# Mutational analysis of a minibinder against a Lachnospiraceae YaaL family protein

Target sequence: MKPFQSFRDRELLREELQLRREIEQTRDAMDAARSRFEQAVDPMLIDCFIYELNAAQLKYQFLLRNFKKVRASAAGGHSQHSASRRKRP

Starting binder sequence: MSEEEKEEKKEERKYRKALLKLLEEQAKILKKNIKWLEKALEETIAAAEEDPSEEIEEEIEMIKLLIEIAKILLGQTNILIKKVKKQLA

Predicted structure:
């Protein structure tokens, strides 16, 4: 394994590692919540879990957006973009 | 039952219907996320076969984690959908 060669490469790695940590934390939180969601019978407790799940869903969508952004930045180093500005179906 | 109790139950039912719509929308979003991620995984694996690197292997692992989380969230969303539908039945 070579050391990183440029500042850009180190920034992408840092962002990627931070993103991976946040993704793993989200998985662990959802795993820990699973049993509680399955066992809930009390309507008020179920409502609490619905809001908890909604917050986790929004955090997931934020992480997914960040992943797409990091992925797009990494692809920029591979630049094979032709002069074509638009794709047609 | 008093008129006040009837109005409270009617408002609570409206609220539960709103929660059900939220959950069903979340499930639709998660299903779309899974489809996108599975396609991204296939494309990224193919790219790794042509141009291996540690960076693309980390990307593959993150995509797998994002799929895992989306499936966990979808499963929990479906559990809560069932519970809310029971409350409305």
């Amino acid at each position: 394994m070579k050391p990183f060669q440029s500042f850009r490469d180190r920034e992408l790695l840092r962002e990627e590692l931070q993103l991976r940590r946040e993704i793993e934390q989200t998985r662990d939180a959802m795993d820990a919540a699973r049993s509680r969601f399955e066992q809930a019978v009390d309507p008020m407790l179920i409502d609490c879990f619905i809001y908890e799940l909604n917050a986790a869903q929004l955090k997931y969508q934020f992480l997914l957006r960040n992943f797409k952004k990091v992925r797009a930045s990494a692809a920029g180093g591979h630049s094979q973009h032709s002069a074509s500005r638009r794709k047609r179906p | 039952m008093s008129e006040e109790e009837k109005e409270e139950k009617k408002e609570e039912r409206k609220y539960r219907k709103a929660l059900l719509k939220l959950l069903e929308e979340q499930a639709k979003i998660l299903k779309k996320n899974i489809k996108w991620l599975e396609k991204a995984l296939e494309e990224t694996i193919a790219a790794a076969e042509e141009d291996p690197s540690e960076e693309i292997e980390e990307e593959i692992e993150m995509i797998k984690l994002l799929i895992e989380i989306a499936k966990i969230l979808l499963g929990q969303t479906n559990i809560l959908i069932k519970k809310v539908k029971k409350q409305l039945a």

None of these binders was made or assayed, and all structures and binding effects are computed.

## The binder's two helices

In step 1, A40S+L65M is predicted to leave the binder holding the target as tightly as before. Binder position 40, in helix 1, goes from grazing target R71 to hydrogen bonding with it. In helix 2, the longer methionine keeps the leucine's contact with target I23 and also reaches R20 and E24. These additions bring no net gain, so the starting design remains the parent.

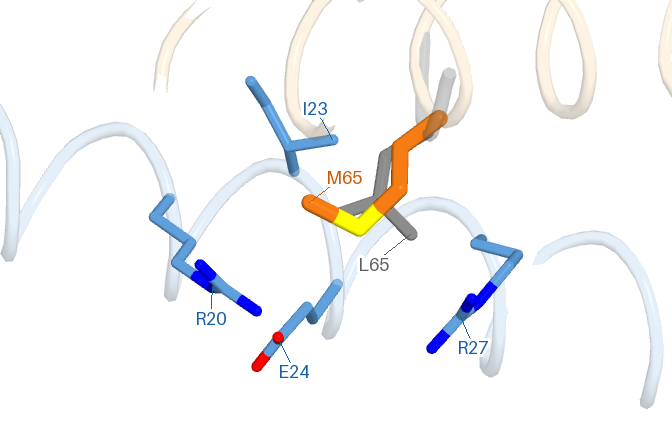
L65M near target R20, I23, E24 and R27, with the old side chain gray, the new one orange and target residues blue. Each close-up shows one of several predicted models, with close polar atoms joined by dashes; some don't hold up in repeat predictions, and the text doesn't count them.

In step 2, Q26N appears inconsequential for predicted binding. The helix 1 glutamine lies against target N54 and Q57, while the shorter asparagine hydrogen bonds to N54 and still touches Q57. Either amide seems to suit this polar patch, and the parent stands.

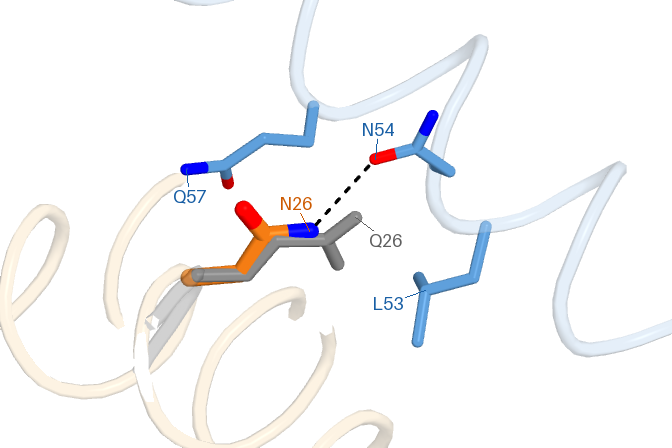
Q26N with target L53, N54 and Q57.

In step 3, T44Y+D51N keeps computed affinity at the parent's level. Tyrosine rests against target R71, replacing the threonine's hydrogen bond, while binder E59 loses its packing with target F67 and R71. Binder loop position 51 makes no lasting target contact in either form. Neither mutation is kept.

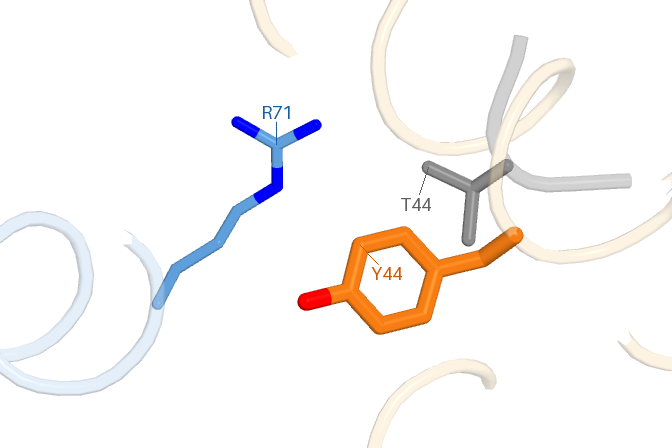
T44Y with target R71.

In step 4, swapping in M62F+L80M gives an equally good predicted binder. In helix 2, phenylalanine 62 exchanges target E16 for I23 and retains L19, R20 and F67. Methionine 80 keeps target F37 and I50 but loses F49 and L53. The effects may offset each other or both be small, and the pair is dropped.

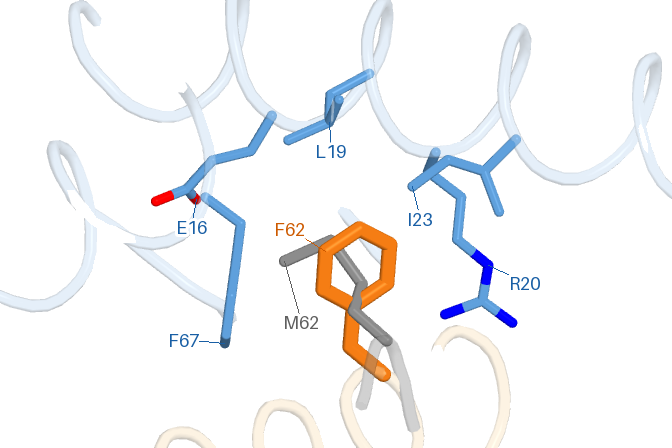
M62F with target E16, L19, R20, I23 and F67.

The modelled consequence of L19A, in step 5, is preserved binding. Alanine only grazes target I50, which the leucine sat against, and binder Y15 loses its hydrogen bond to target Y51. This part of helix 1 probably contributes little, though the parent keeps its leucine.

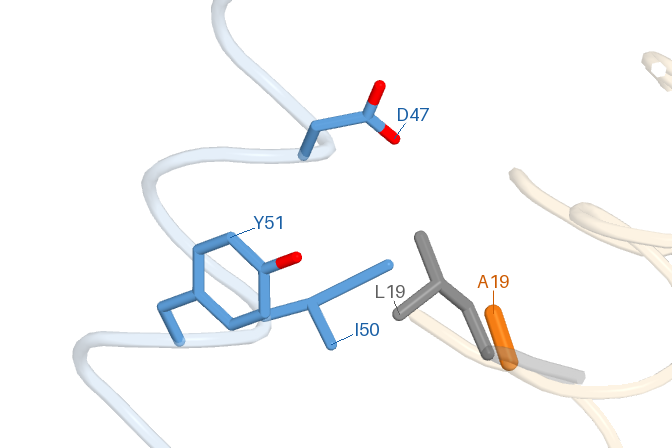
L19A with target D47, I50 and Y51.

## Helix 2 along target F37 and Y60

In step 6, Q76L is predicted to make the binder grip the target more tightly. Glutamine hydrogen bonds to the backbone of target M30 and touches F37 and L53. Leucine gives up that bond but nestles among target M30, R34, F37 and L53, and binder I72 gains contact with target D31. This largely hydrophobic site probably prefers a nonpolar side chain to an amide that is costly to strip of water. The mutant becomes the parent.

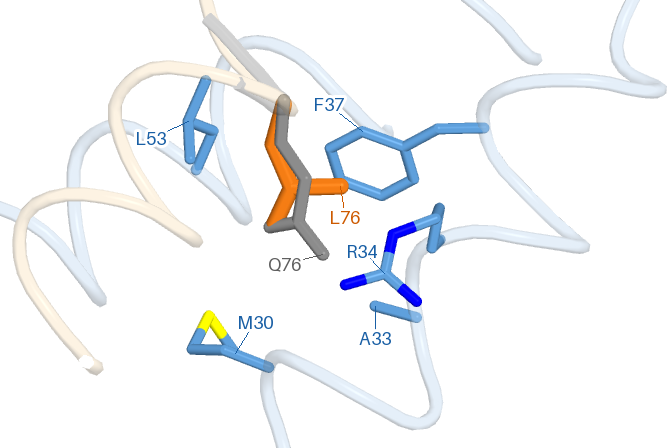
Q76L with target M30, A33, R34, F37 and L53.

In step 7, L66F+L80F appears favorable to predicted binding. Phenylalanine 66 keeps the leucine's contacts with target I23, Y60 and F67, including a backbone hydrogen bond to Y60, and now also meets L63 and L64. Phenylalanine 80 adds target I46 to F37, F49, I50 and L53. Despite a few contacts lost elsewhere, the larger rings plausibly fill these hydrophobic sites better, although their separate contributions are unknown. Both join Q76L in the parent.

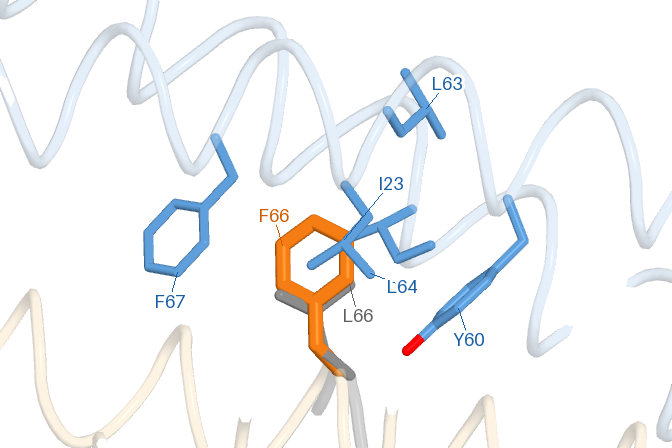
L66F with target I23, Y60, L63, L64 and F67.

## Side chains near target E16, R20 and Y60

In step 8, A40G+E58R holds computed affinity at the parent's baseline. Glycine loses the alanine's marginal contact with target R71. In helix 2, arginine turns a like-charge approach to target E16 into a salt bridge and also touches L13. Solvent exposure may weaken that bridge, or glycine may offset it by loosening helix 1. The parent is unchanged.

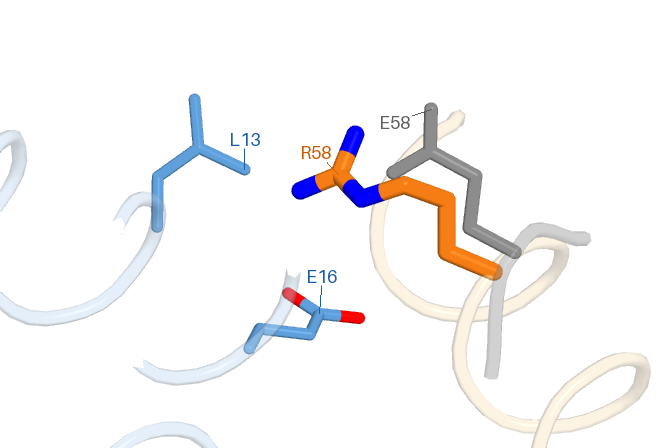
E58R with target L13 and E16.

In step 9, introducing A70S leaves an equally good binder in the prediction. Serine stays against target Y60 and adds a hydrogen bond to it, while several helix 1 contacts rearrange. The bond may merely repay the cost of burying a hydroxyl, and alanine is retained.

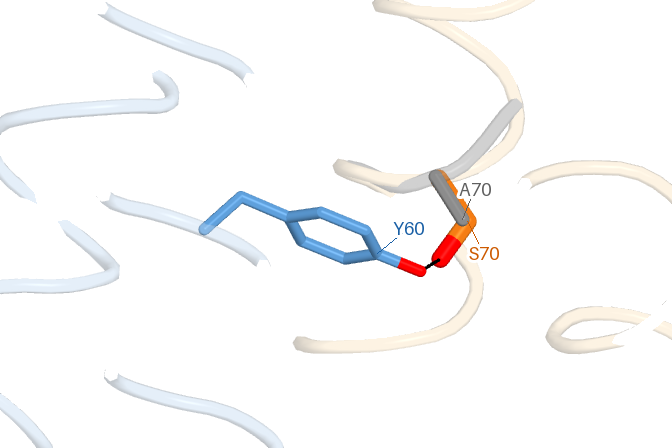
A70S with target Y60.

The predicted result of E61Q, in step 10, is unchanged binding. The helix 2 glutamate forms a salt bridge with target R20, which the neutral glutamine hardly reaches. That charge pair seems dispensable, but the mutation is not adopted.

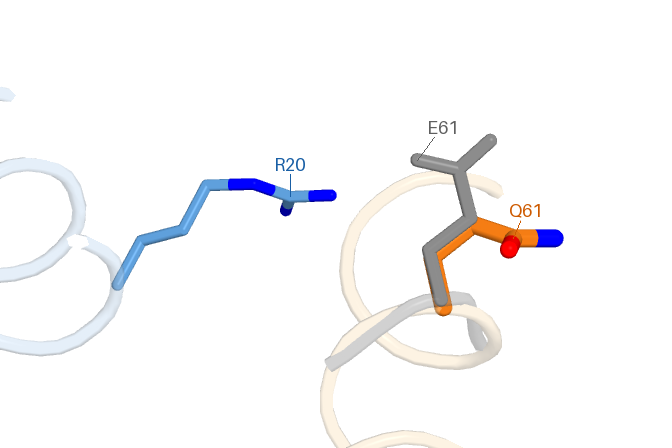
E61Q with target R20.

## Helix 1 and the middle of helix 2

In step 11, L23I+L37I is expected to leave the binder sticking just as before. The isoleucines meet the same target residues as the leucines, I50 from position 23 and L64 from position 37. Both helix 1 sites seem tolerant of altered branching, and the parent stands.

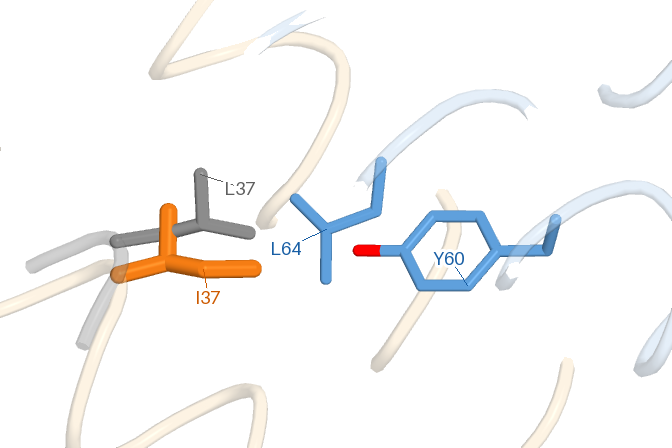
L37I with target Y60 and L64.

In step 12, R16G+I69M seems to make no difference to modelled binding. Glycine removes a salt bridge to target D47. Methionine keeps the isoleucine's contacts with target I23, R27 and Y60 and adds T26 and M30. Broader packing could be compensating for the lost bridge, or neither may matter much. The pair is set aside.

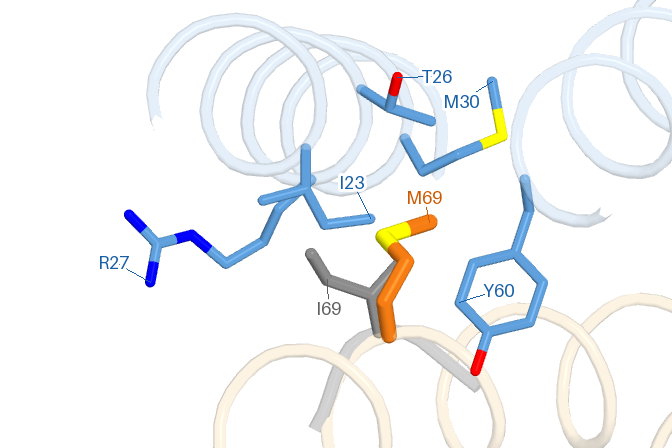
I69M with target I23, T26, R27, M30 and Y60.

In step 13, R16K+I72L keeps predicted affinity level with the parent's. Lysine preserves the salt bridge to target D47 and adds a hydrogen bond to the P43 backbone. Leucine settles against target R27 and M30, which isoleucine only skims. The contacts do not explain the absence of a gain, and neither mutation is carried forward.

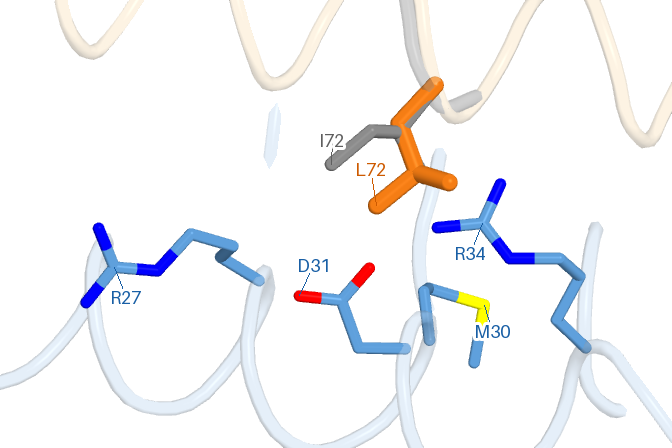
I72L with target R27, M30, D31 and R34.

In step 14, substituting N33S yields a binder of equal computed strength. Serine keeps the asparagine's hydrogen bond to target Q61 but loses contact with L64, while binder I29 gains contact with target Q61. A small polar residue seems sufficient here, and the parent is retained.

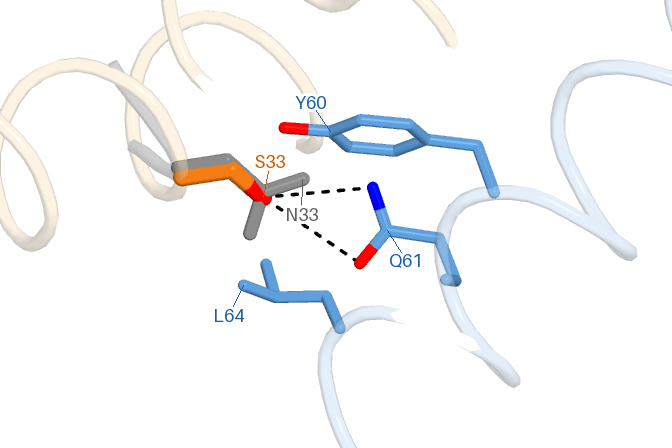
N33S with target Y60, Q61 and L64.

The expected consequence of R16H+L37I, in step 15, is preserved binding. Histidine replaces the salt bridge to target D47 with a hydrogen bond, and isoleucine again meets target L64. Together with the glycine and lysine variants, this suggests that binder position 16 need not be charged. The parent stays.

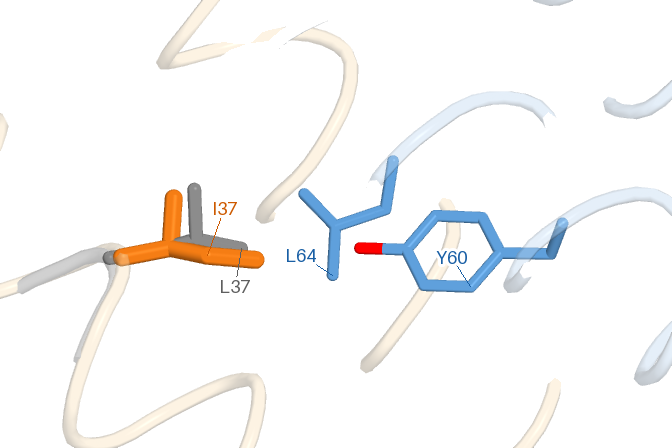
L37I with target Y60 and L64.

In step 16, Y15H+Q26N is predicted to leave the binder's hold as it was. Histidine hydrogen bonds to target D47, whereas tyrosine bonds to Y51. Asparagine again bonds to target N54 and adds a backbone hydrogen bond with Q57. These polar partners appear interchangeable, and the pair is not kept.

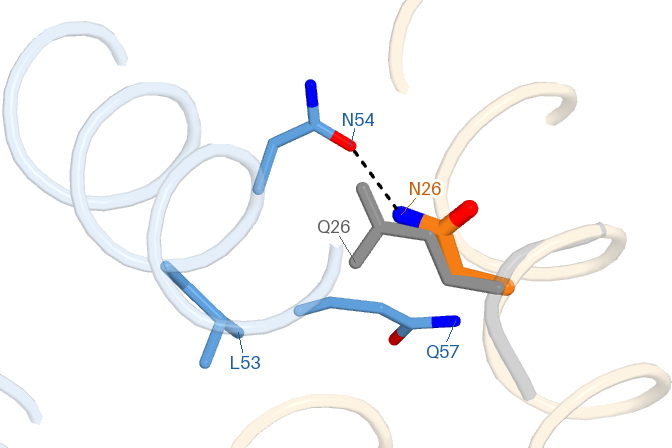
Q26N with target L53, N54 and Q57.

## What the target favors

The best design carries L66F+Q76L+L80F. Its interface is modelled with confidence, and it is predicted to bind far better than the starting design.

Final binder sequence: MSEEEKEEKKEERKYRKALLKLLEEQAKILKKNIKWLEKALEETIAAAEEDPSEEIEEEIEMIKLFIEIAKILLGLTNIFIKKVKKQLA

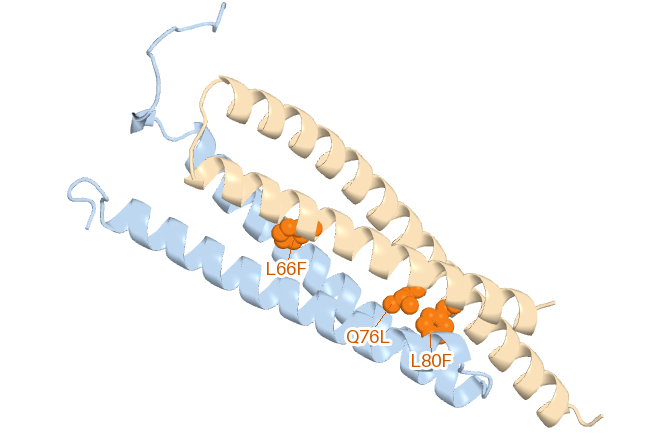
The final complex, with the target pale blue, the binder pale orange and side chains that differ from the start as orange spheres.

The predictions favor a hydrophobic stripe along binder helix 2. Position 76 prefers leucine against target M30, F37 and L53. Phenylalanines are favored, as a pair, at position 66 beside target Y60, L63, L64 and F67, and at position 80 beside target F37, I46, F49 and I50. Binder I69, A70 and L73 complete the stripe around target Y60.

Helix 1 appears more permissive, accepting alanine at position 19, either leucine or isoleucine at 23 and 37, and alternative polar residues at 15, 16, 26 and 33.

No step clearly weakens predicted binding, so the evidence on what to avoid is limited. The predictions argue against leaving glutamine in the hydrophobic site at binder position 76, and against relying on extra hydrogen bonds, peripheral salt bridges or added bulk alone, since variants with these features at 26, 44, 58, 62 and 70 bring no net gain.